# Mutating an antibody against a bacterial DUF1971 protein

The antibody fragment studied here covered a mixed surface on a bacterial DUF1971 domain-containing protein: a helical stretch with its flanking loops, and beside it, strands bearing both charged and hydrophobic side chains.

Target sequence: MPLNLTAYQKTPVFTQETIPKVLLHRHTTKEGSWGKISIISGQLCYRILTDPPEEYWLTPDSPGIVEPQVPHQVESLDPVEFYVEFYHEAES

Starting antibody Fv: VH: QVQLVQSGAEVKKPGSSVKVSCKASGGLFEYFVIHWVRQAPGQGLEYLGYIKLRHGRTNYNEKFKGRVTITADKSTSTAYMELSSLRSEDTAVYYCAREDRLTEYGSFDYWGQGTMVTVSS VL: DVVMTQSPLSLPVTLGQPASISCRSSQSVDHFLDGKFLYWFQQRPGQSPRRLIYKASTRDSGVPDRFSGSGSGTDFTLKISRVEAEDVGVYYCMQDLHSPPTFGQGTKLEIK

Folding the sequences together gives this model.
């Protein structure tokens, strides 16, 4: 992650029941926008949509980093609580 | 290139069960969600439930409370919907439809041809 | 469940004239992450539904450009600029943001 990131948005806490549909499908952040997926409890599958897809299981000790414009999605099989923070690169 | 092919029409008596199959081809099957929808003659579309093919998790419309069961066989790329305790109002065309989560808006992008289930005495 | 309400339910149209179908949802189907989970389907007589529009306004491949979708939030519209005989059928809107997916009642388009 670049050193000059500025937070600009934080989502509500999501559960396995409230994950927005857009996050369950292939999506990206905007150009220059980074995401940090923070797990409060449980675990969350973070899938980077390479060919073949790569899966990472996120936990409270292992947050997810979303790089700008990288296609990805998330999935929950079991109870989870998490939120996402969005950052943009500082202009310099 | 993507296809959903359903089993043939069935005639059933009240109180019995029906099991409809939906075979998917094309795409990365394990990342599909298969939805089931029905349409009574002259009526609109009614949602029954889904199965997530990667891990077999299901969700059902509460209206069908314990009468619907959705399963899948990943080795044959086939989903199944079973409806029990059939009544005359269950007479409908039953459709499967795909959700492909490897695309941004892959919901209901392909539908099976439909399976007519007629419930009569 | 999110209620999807279509208007009109019956739409007789003269060949070559425009047609417009409204769909209103009981909850917003836009998401703050810039997602619109609103879809339009066409069901020709005796056929399975066919997806016409996704993301509220994006035509699927092979859908003629006389079909267009618009709207946001709770109010959406499908327009056909010039109705052709092959357009006869029932049109459904659907939302897939809130579980379960829900459909409008359908709008039957007929040539008068």
């Amino acid at each position: 992650m670049p050193l000059n990131l500025t937070a600009y948005q934080k989502t509500p806490v999501f559960t396995q029941e409230t994950i927005p549909k857009v996050l369950l499908h292939r999506h990206t952040t905007k150009e220059g926008s980074w995401g940090k997926i923070s797990i409060i409890s449980g675990q969350l599958c973070y899938r980077i949509l390479t060919d073949p897809p790569e899966e990472y299981w996120l936990t409270p000790d292992s947050p997810g980093i979303v790089e700008p414009q990288v296609p990805h999605q998330v999935e929950s099989l079991d109870p989870v609580e998490f939120y996402v923070e969005f950052y943009h690169e500082a202009e310099s | 290139q993507v296809q959903l092919v359903q089993s043939g029409a069935e005639v059933k008596k009240p109180g019995s069960s029906v099991k409809v199959s939906c075979k998917a081809s094309g795409g990365l099957f394990e990342y599909f969600v298969i939805h089931w929808v029905r349409q009574a003659p002259g009526q609109g579309l009614e949602y029954l439930g889904y199965i997530k093919l990667r891990h077999g998790r299901t969700n059902y419309n509460e209206k069908f409370k314990g009468r619907v069961t959705i399963t899948a066989d990943k080795s044959t790329s086939t989903a199944y919907m079973e409806l029990s305790s059939l009544r005359s109002e269950d007479t409908a065309v039953y459709y499967c439809a795909r959700e492909d989560r490897l695309t941004e808006y892959g919901s209901f992008d392909y539908w099976g041809q439909g399976t007519m289930v007629t419930v009569s005495s | 469940d999110v209620v999807m309400t279509q208007s009109p339910l019956s739409l007789p149209v003269t060949l070559g004239q425009p047609a417009s179908i409204s769909c209103r949802s009981s909850q917003s189907v836009d998401h703050f992450l810039d997602g619109k989970f609103l879809y339009w389907f066409q069901q020709r007589p005796g056929q399975s539904p066919r997806r016409l529009i996704y993301k509220a306004s994006t035509r699927d491949s092979g859908v003629p450009d006389r079909f267009s979708g618009s709207g946001s939030g709770t109010d959406f519209t499908l327009k056909i600029s010039r109705v052709e005989a092959e357009d006869v059928g029932v049109y459904y809107c659907m939302q897939d943001l809130h579980s379960p997916p829900t459909f409008g009642q359908g709008t039957k388009l007929e040539i008068k």

All structures and outcomes were model predictions, and experiments might show otherwise. HC and LC mark the antibody's heavy and light chains, each numbered sequentially, and residues without a chain label belong to the target.

At the start, CDR-H2 lay against the strands, CDR-H3 against target H25 and R26, and CDR-L1 around target P20 to V22. Each mutant was built on, and compared with, the best design so far, called the incumbent.

## HC H55→Y

HC H55, in CDR-H2, rested against target L77. With tyrosine there, the mutant scored above the starting design and became the incumbent. The new ring kept L77, reached W57 and hydrogen-bonded to E55. A larger aromatic with a polar tip probably suited this partly oily, partly acidic patch.

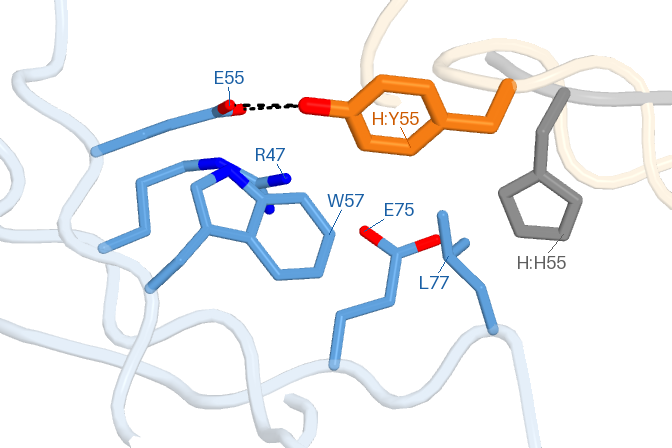
HC H55→Y near target E55, W57 and L77, with the old side chain gray, the new one orange and target residues blue. These views use one predicted model apiece and draw its polar contacts as dashes; the text counts only contacts that most of the models share.

## HC R54→N

Neighboring HC R54 formed a salt bridge with target E55 while lying near the like-charged R47. Asparagine made a far poorer predicted binder. It hydrogen-bonded to E75 instead, while HC Y55 lost W57 and HC R57 lost its salt bridge to D78. The short, neutral side chain apparently unsettled the loop's fit.

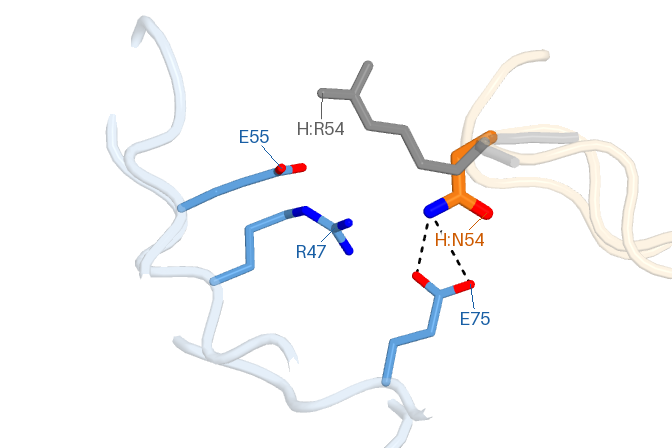
HC R54→N with target R47, E55 and E75.

## HC R57→Y

HC R57, also in CDR-H2, lay against target L77, hydrogen-bonded to its backbone and paired with D78. The tyrosine mutant scored below the incumbent. Its ring only grazed L77, and losing arginine's polar contacts was the likely cost.

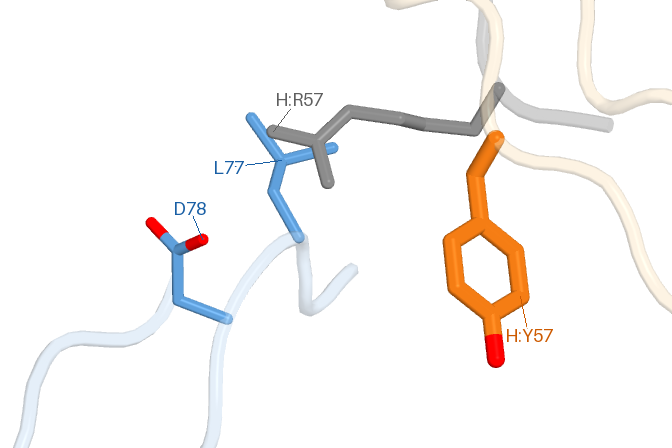
HC R57→Y beside target L77 and D78.

## HC Y31→W and LC D96→Q

HC Y31 in CDR-H1 leaned on target R47 and P53, and LC D96 in CDR-L3 formed a salt bridge with K21. Together, these mutations scored far below the incumbent. No reliable bound structure emerged, so added bulk and lost charge both remained possible causes.

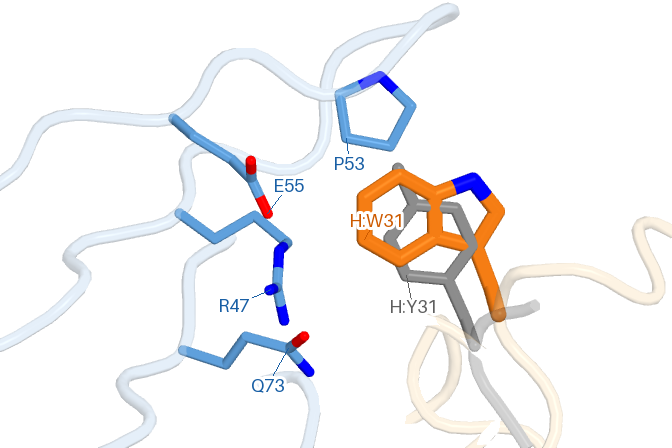
HC Y31→W with target R47, P53, E55 and Q73.

## HC E104→D

HC E104, in CDR-H3, only brushed target H25 and R26. Shortening it to aspartate gave a poorer predicted binder. The same faint contacts persisted, leaving the decline unexplained.

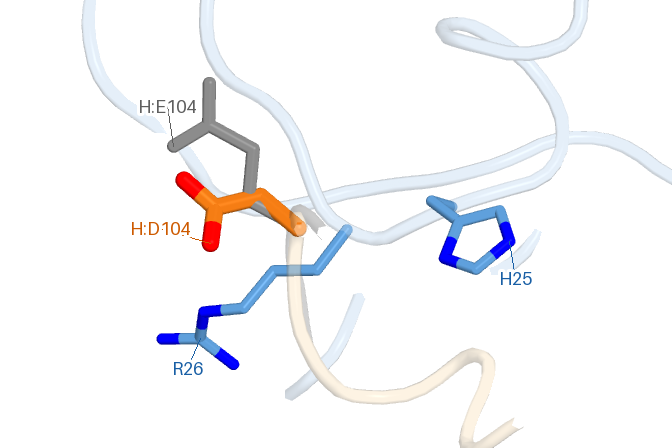
HC E104→D near target H25 and R26.

## LC D96→P and LC L97→I

In CDR-L3, LC D96 paired with the charge of target K21, which LC L97 scarcely reached. The double mutant scored below the incumbent. Proline made a hydrogen bond to K21 through its own backbone, and isoleucine stayed peripheral. Losing the salt bridge plausibly hurt, though neither mutation was tested alone.

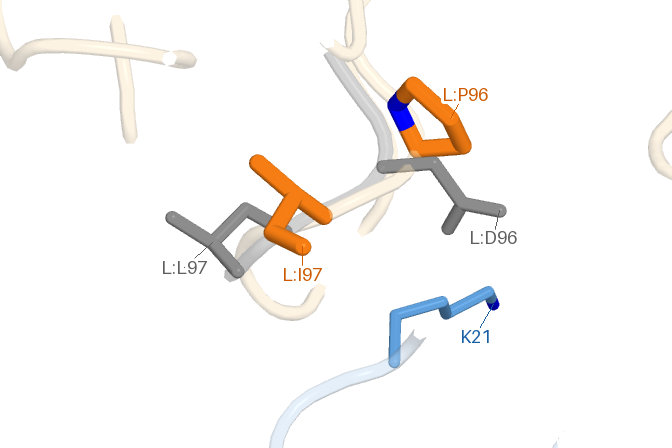
LC D96→P and LC L97→I around target K21.

## HC R54→K and HC R101→E

HC R54 paired with target E55. HC R101, in CDR-H3, lay against L24 and H25 near the positive K21, with its backbone bonded to R26 and Q73. Changing both produced a poorer predicted binder.

The glutamate kept the backbone bonds and H25 but lost L24, the lysine only skimmed the strands, and HC R57 parted from D78. Removing a repulsion near K21 seemingly did not repay these losses.

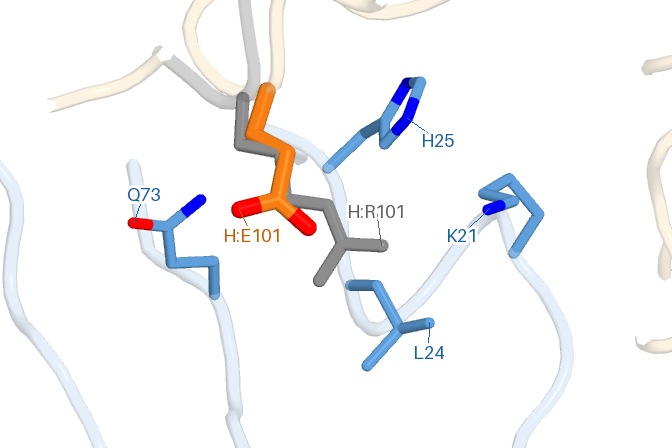
HC R101→E with target K21, L24, H25 and Q73.

## LC D34→L

LC D34, in CDR-L1, had no consistent contact with the target at this stage. Leucine there scored far below the incumbent, and the complex could not be modelled with confidence. The contacts offered no explanation, although the aspartate may have supported the loop's shape.

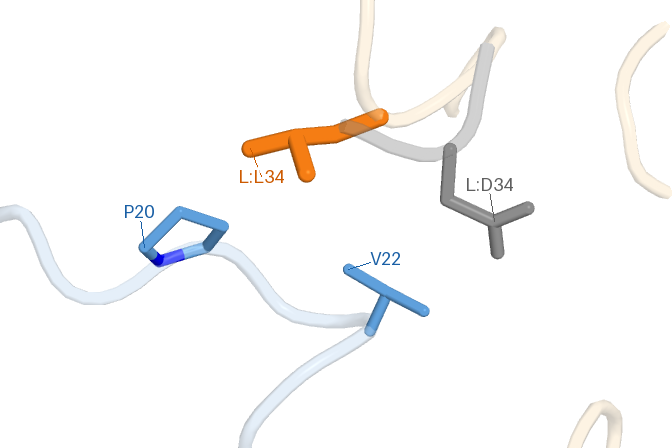
LC D34→L near target P20 and V22.

## LC F32→I and LC F37→Y

In the same loop, LC F32 touched target P12 and F14, while LC F37 covered K21 and V22. This mutant was a better predicted binder, and both mutations were carried forward.

Isoleucine made no lasting contact, but tyrosine hydrogen-bonded to the backbone of K21. LC H31 also gained a hydrogen bond to the T18 backbone, LC L33 reached P12, and the HC D100 backbone bonded to H25. The added hydroxyl, a resettled loop or both could have accounted for the gain.

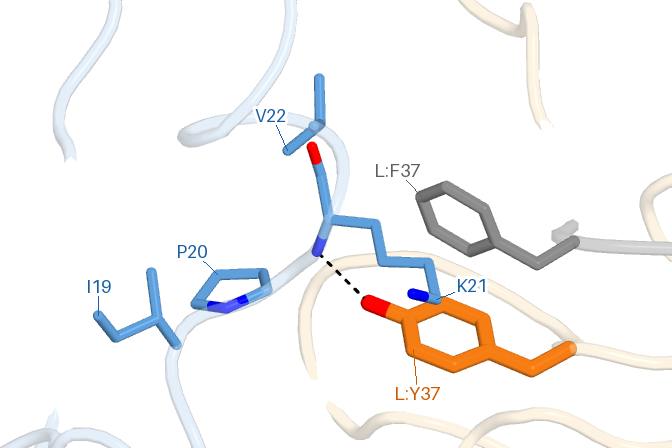
LC F37→Y beside target I19, P20, K21 and V22.

## HC G106→S

HC G106, in CDR-H3, made only glancing contact with target H25. The serine mutant scored below the incumbent. Serine hydrogen-bonded to H25, but the backbones of HC D100 and HC T103 no longer did, suggesting that the new bond displaced a more favorable arrangement.

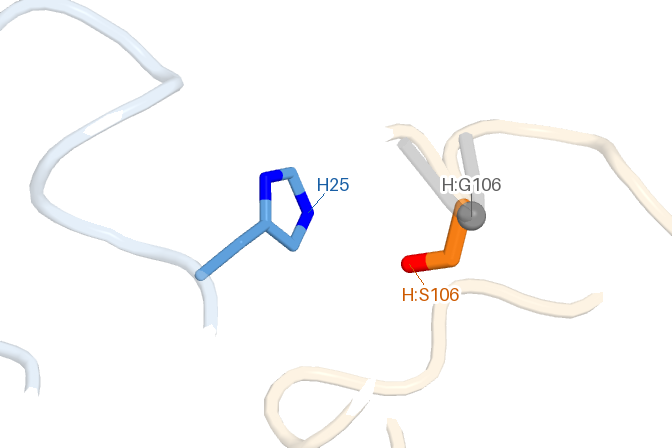
HC G106→S next to target H25.

## HC L102→I and HC Y105→F

Also in CDR-H3, HC L102 sat against target L49, and HC Y105 lightly touched H25. The pair of mutations yielded a poorer predicted binder.

Isoleucine kept L49 and added a backbone hydrogen bond to R26, while phenylalanine found no stable partner. HC D100 and HC T103 again lost their bonds to H25, and HC R101 lost L24. Even conservative changes seemed able to disturb this loop.

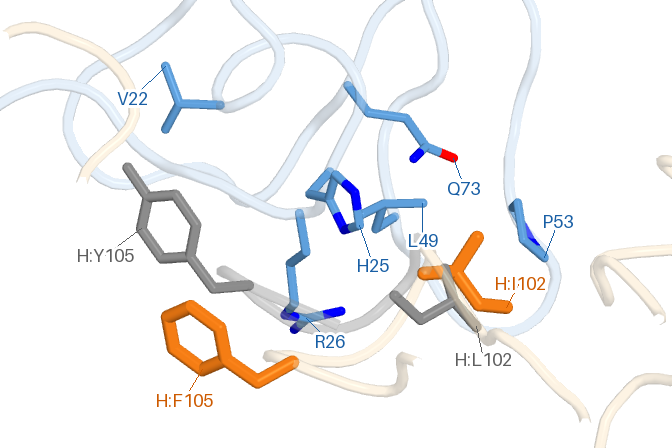
HC L102→I and HC Y105→F near target H25, R26 and L49.

## HC Y31→W and HC R54→W

HC Y31 rested on target R47 and P53, and HC R54 bridged to E55. With tryptophan at both positions, the mutant scored far below the incumbent.

Both rings contacted R47 and P53, with HC W31 also reaching L49 and HC W54 hydrogen-bonding to E55. However, the salt bridges to E55 and D78 disappeared, as did some CDR-H3 contacts. Extra packing apparently could not offset the lost charge and disturbed neighbors.

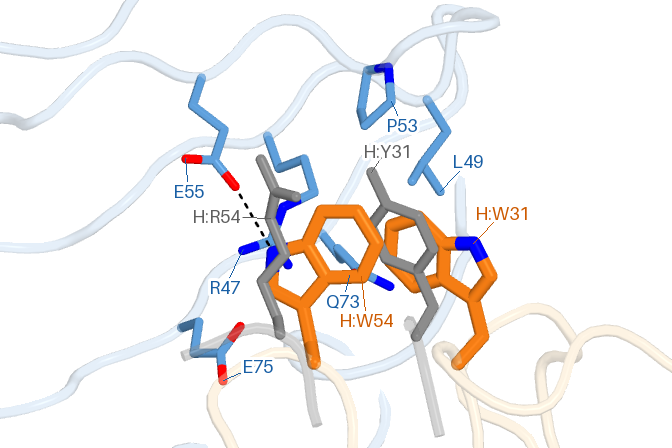
HC Y31→W and HC R54→W with target R47, L49, P53 and E55.

## LC D34→Y and LC Y37→E

In this incumbent, LC D34 lay against target P20 and V22 and hydrogen-bonded to the backbone of K21 and V22. LC Y37 also bonded to the K21 backbone. Replacing both made a poorer predicted binder.

The new tyrosine spread over F14, P20, V22 and L23, and the glutamate touched K21, but neither kept those hydrogen bonds. This stretch of target backbone probably favored well-placed polar partners over broader hydrophobic cover.

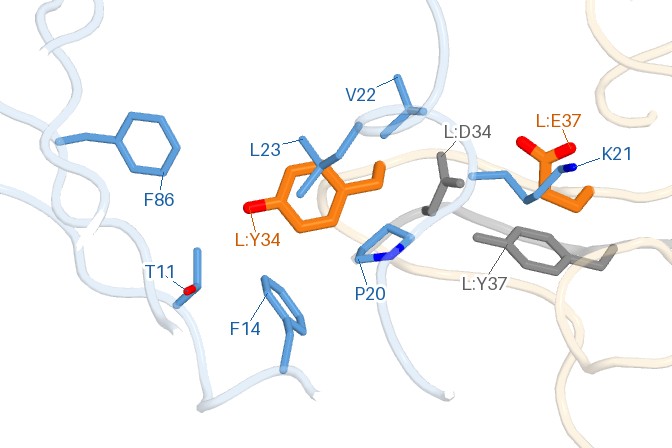
LC D34→Y and LC Y37→E with target F14 and P20 to L23.

## HC Y31→F and HC S107→D

HC Y31 contacted target R47 and P53, while HC S107 in CDR-H3 just reached H25. This combination scored above the incumbent and replaced it.

Phenylalanine preserved the ring's contacts, and HC R54 settled against R47. Aspartate lay against K21, formed a salt bridge with it and hydrogen-bonded to H25. An acid suits both partners, making it a plausible contributor, but the mutations were not tested separately.

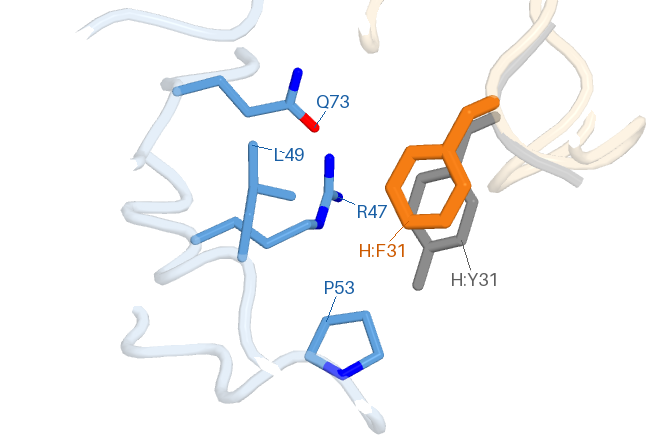
HC Y31→F near target R47, L49, P53 and Q73.

## HC R57→E and LC D34→M

HC R57 touched target L77 and paired with D78, while LC D34 held the backbone of K21 and V22. The resulting mutant was a far poorer predicted binder.

Glutamate kept L77 but gave up the salt bridge and brought negative charge near E75. Methionine covered P20, V22 and L23 without the hydrogen bonds. Either loss of polar pairing could have driven the drop.

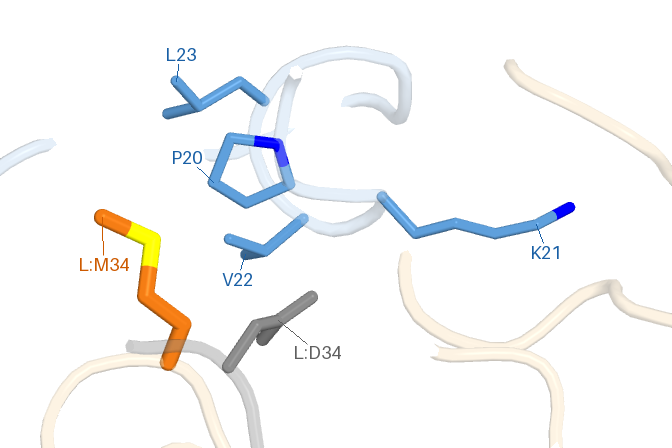
LC D34→M beside target P20, K21, V22 and L23.

## HC E104→P

HC E104 lay at the fringe of target H25, R26 and H27. Proline scored about level with the incumbent, which was retained. It too only brushed H25 and R26, and HC D107 no longer packed against K21. Negative charge thus seemed dispensable at HC position 104, though the contacts did not reveal why aspartate had fared worse.

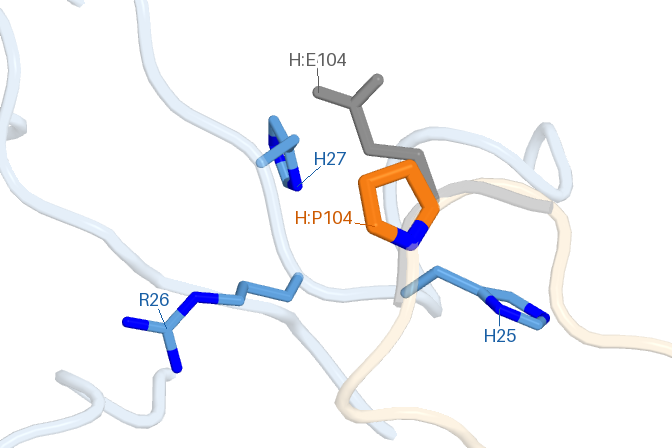
HC E104→P with target H25, R26 and H27.

## HC R54→K

HC R54 pressed against target R47 and formed its salt bridge with E55. Lysine alone left predicted binding essentially unchanged and was not adopted. It stayed against R47 without the salt bridge.

Since asparagine had done so poorly, a long, positive side chain probably mattered more than that particular bridge. The result also pointed to HC R101→E as the liability in the earlier pair, although the incumbent had changed since then.

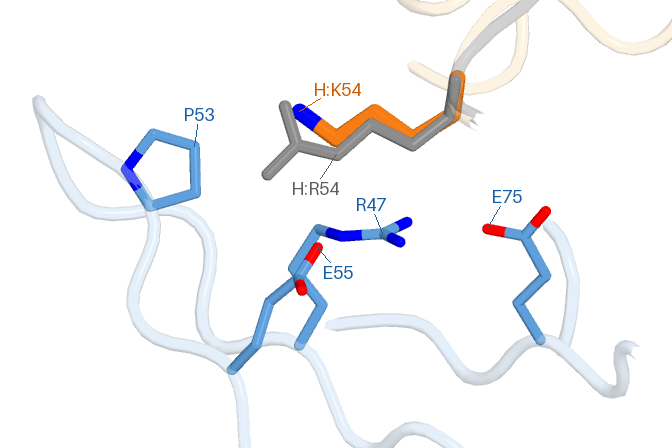
HC R54→K among target R47, P53, E55 and E75.

## The final design: HC Y31→F, H55→Y and S107→D with LC F32→I and F37→Y

The best design carried these five mutations. It scored far above the starting antibody, and its interface was predicted with confidence.

Final sequence: VH: QVQLVQSGAEVKKPGSSVKVSCKASGGLFEFFVIHWVRQAPGQGLEYLGYIKLRYGRTNYNEKFKGRVTITADKSTSTAYMELSSLRSEDTAVYYCAREDRLTEYGDFDYWGQGTMVTVSS VL: DVVMTQSPLSLPVTLGQPASISCRSSQSVDHILDGKYLYWFQQRPGQSPRRLIYKASTRDSGVPDRFSGSGSGTDFTLKISRVEAEDVGVYYCMQDLHSPPTFGQGTKLEIK

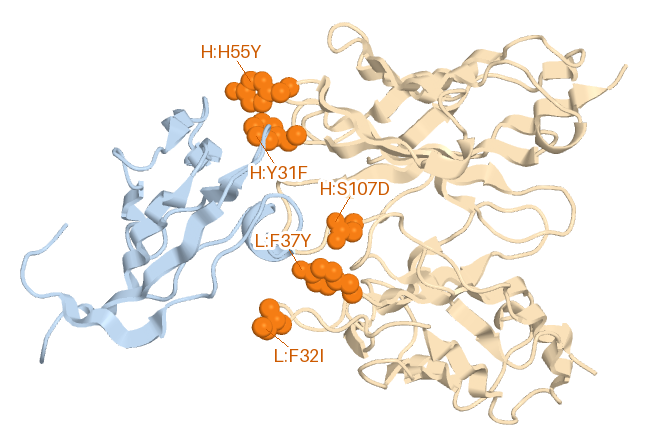
The whole final complex, with the target pale blue, the binder pale orange and side chains that differ from the start as orange spheres.

## What the predictions favored

Around the target's helical stretch, the predictions favored polar partners: acids at LC D96 and HC D107 for the charge of K21, and LC D34 and LC Y37 for the nearby backbone. Target H25 and R26 were held largely by HC E99 and the CDR-H3 backbone, with HC R101 covering L24 and H25.

Toward the strands, they favored tyrosine at HC 55 for target E55, W57 and L77, arginine at HC 57 for D78, and a long, positive side chain at HC 54. Phenylalanine or tyrosine at HC 31 sufficed to cover R47 and P53.

The changes to avoid, several seen only in pairs, were removing positive charge from CDR-H2, replacing LC D34 with a hydrophobic residue, neutralizing LC D96 and placing tryptophan at HC 31. New contacts also did not improve predicted binding when they cost CDR-H3 its backbone hydrogen bonds to target H25.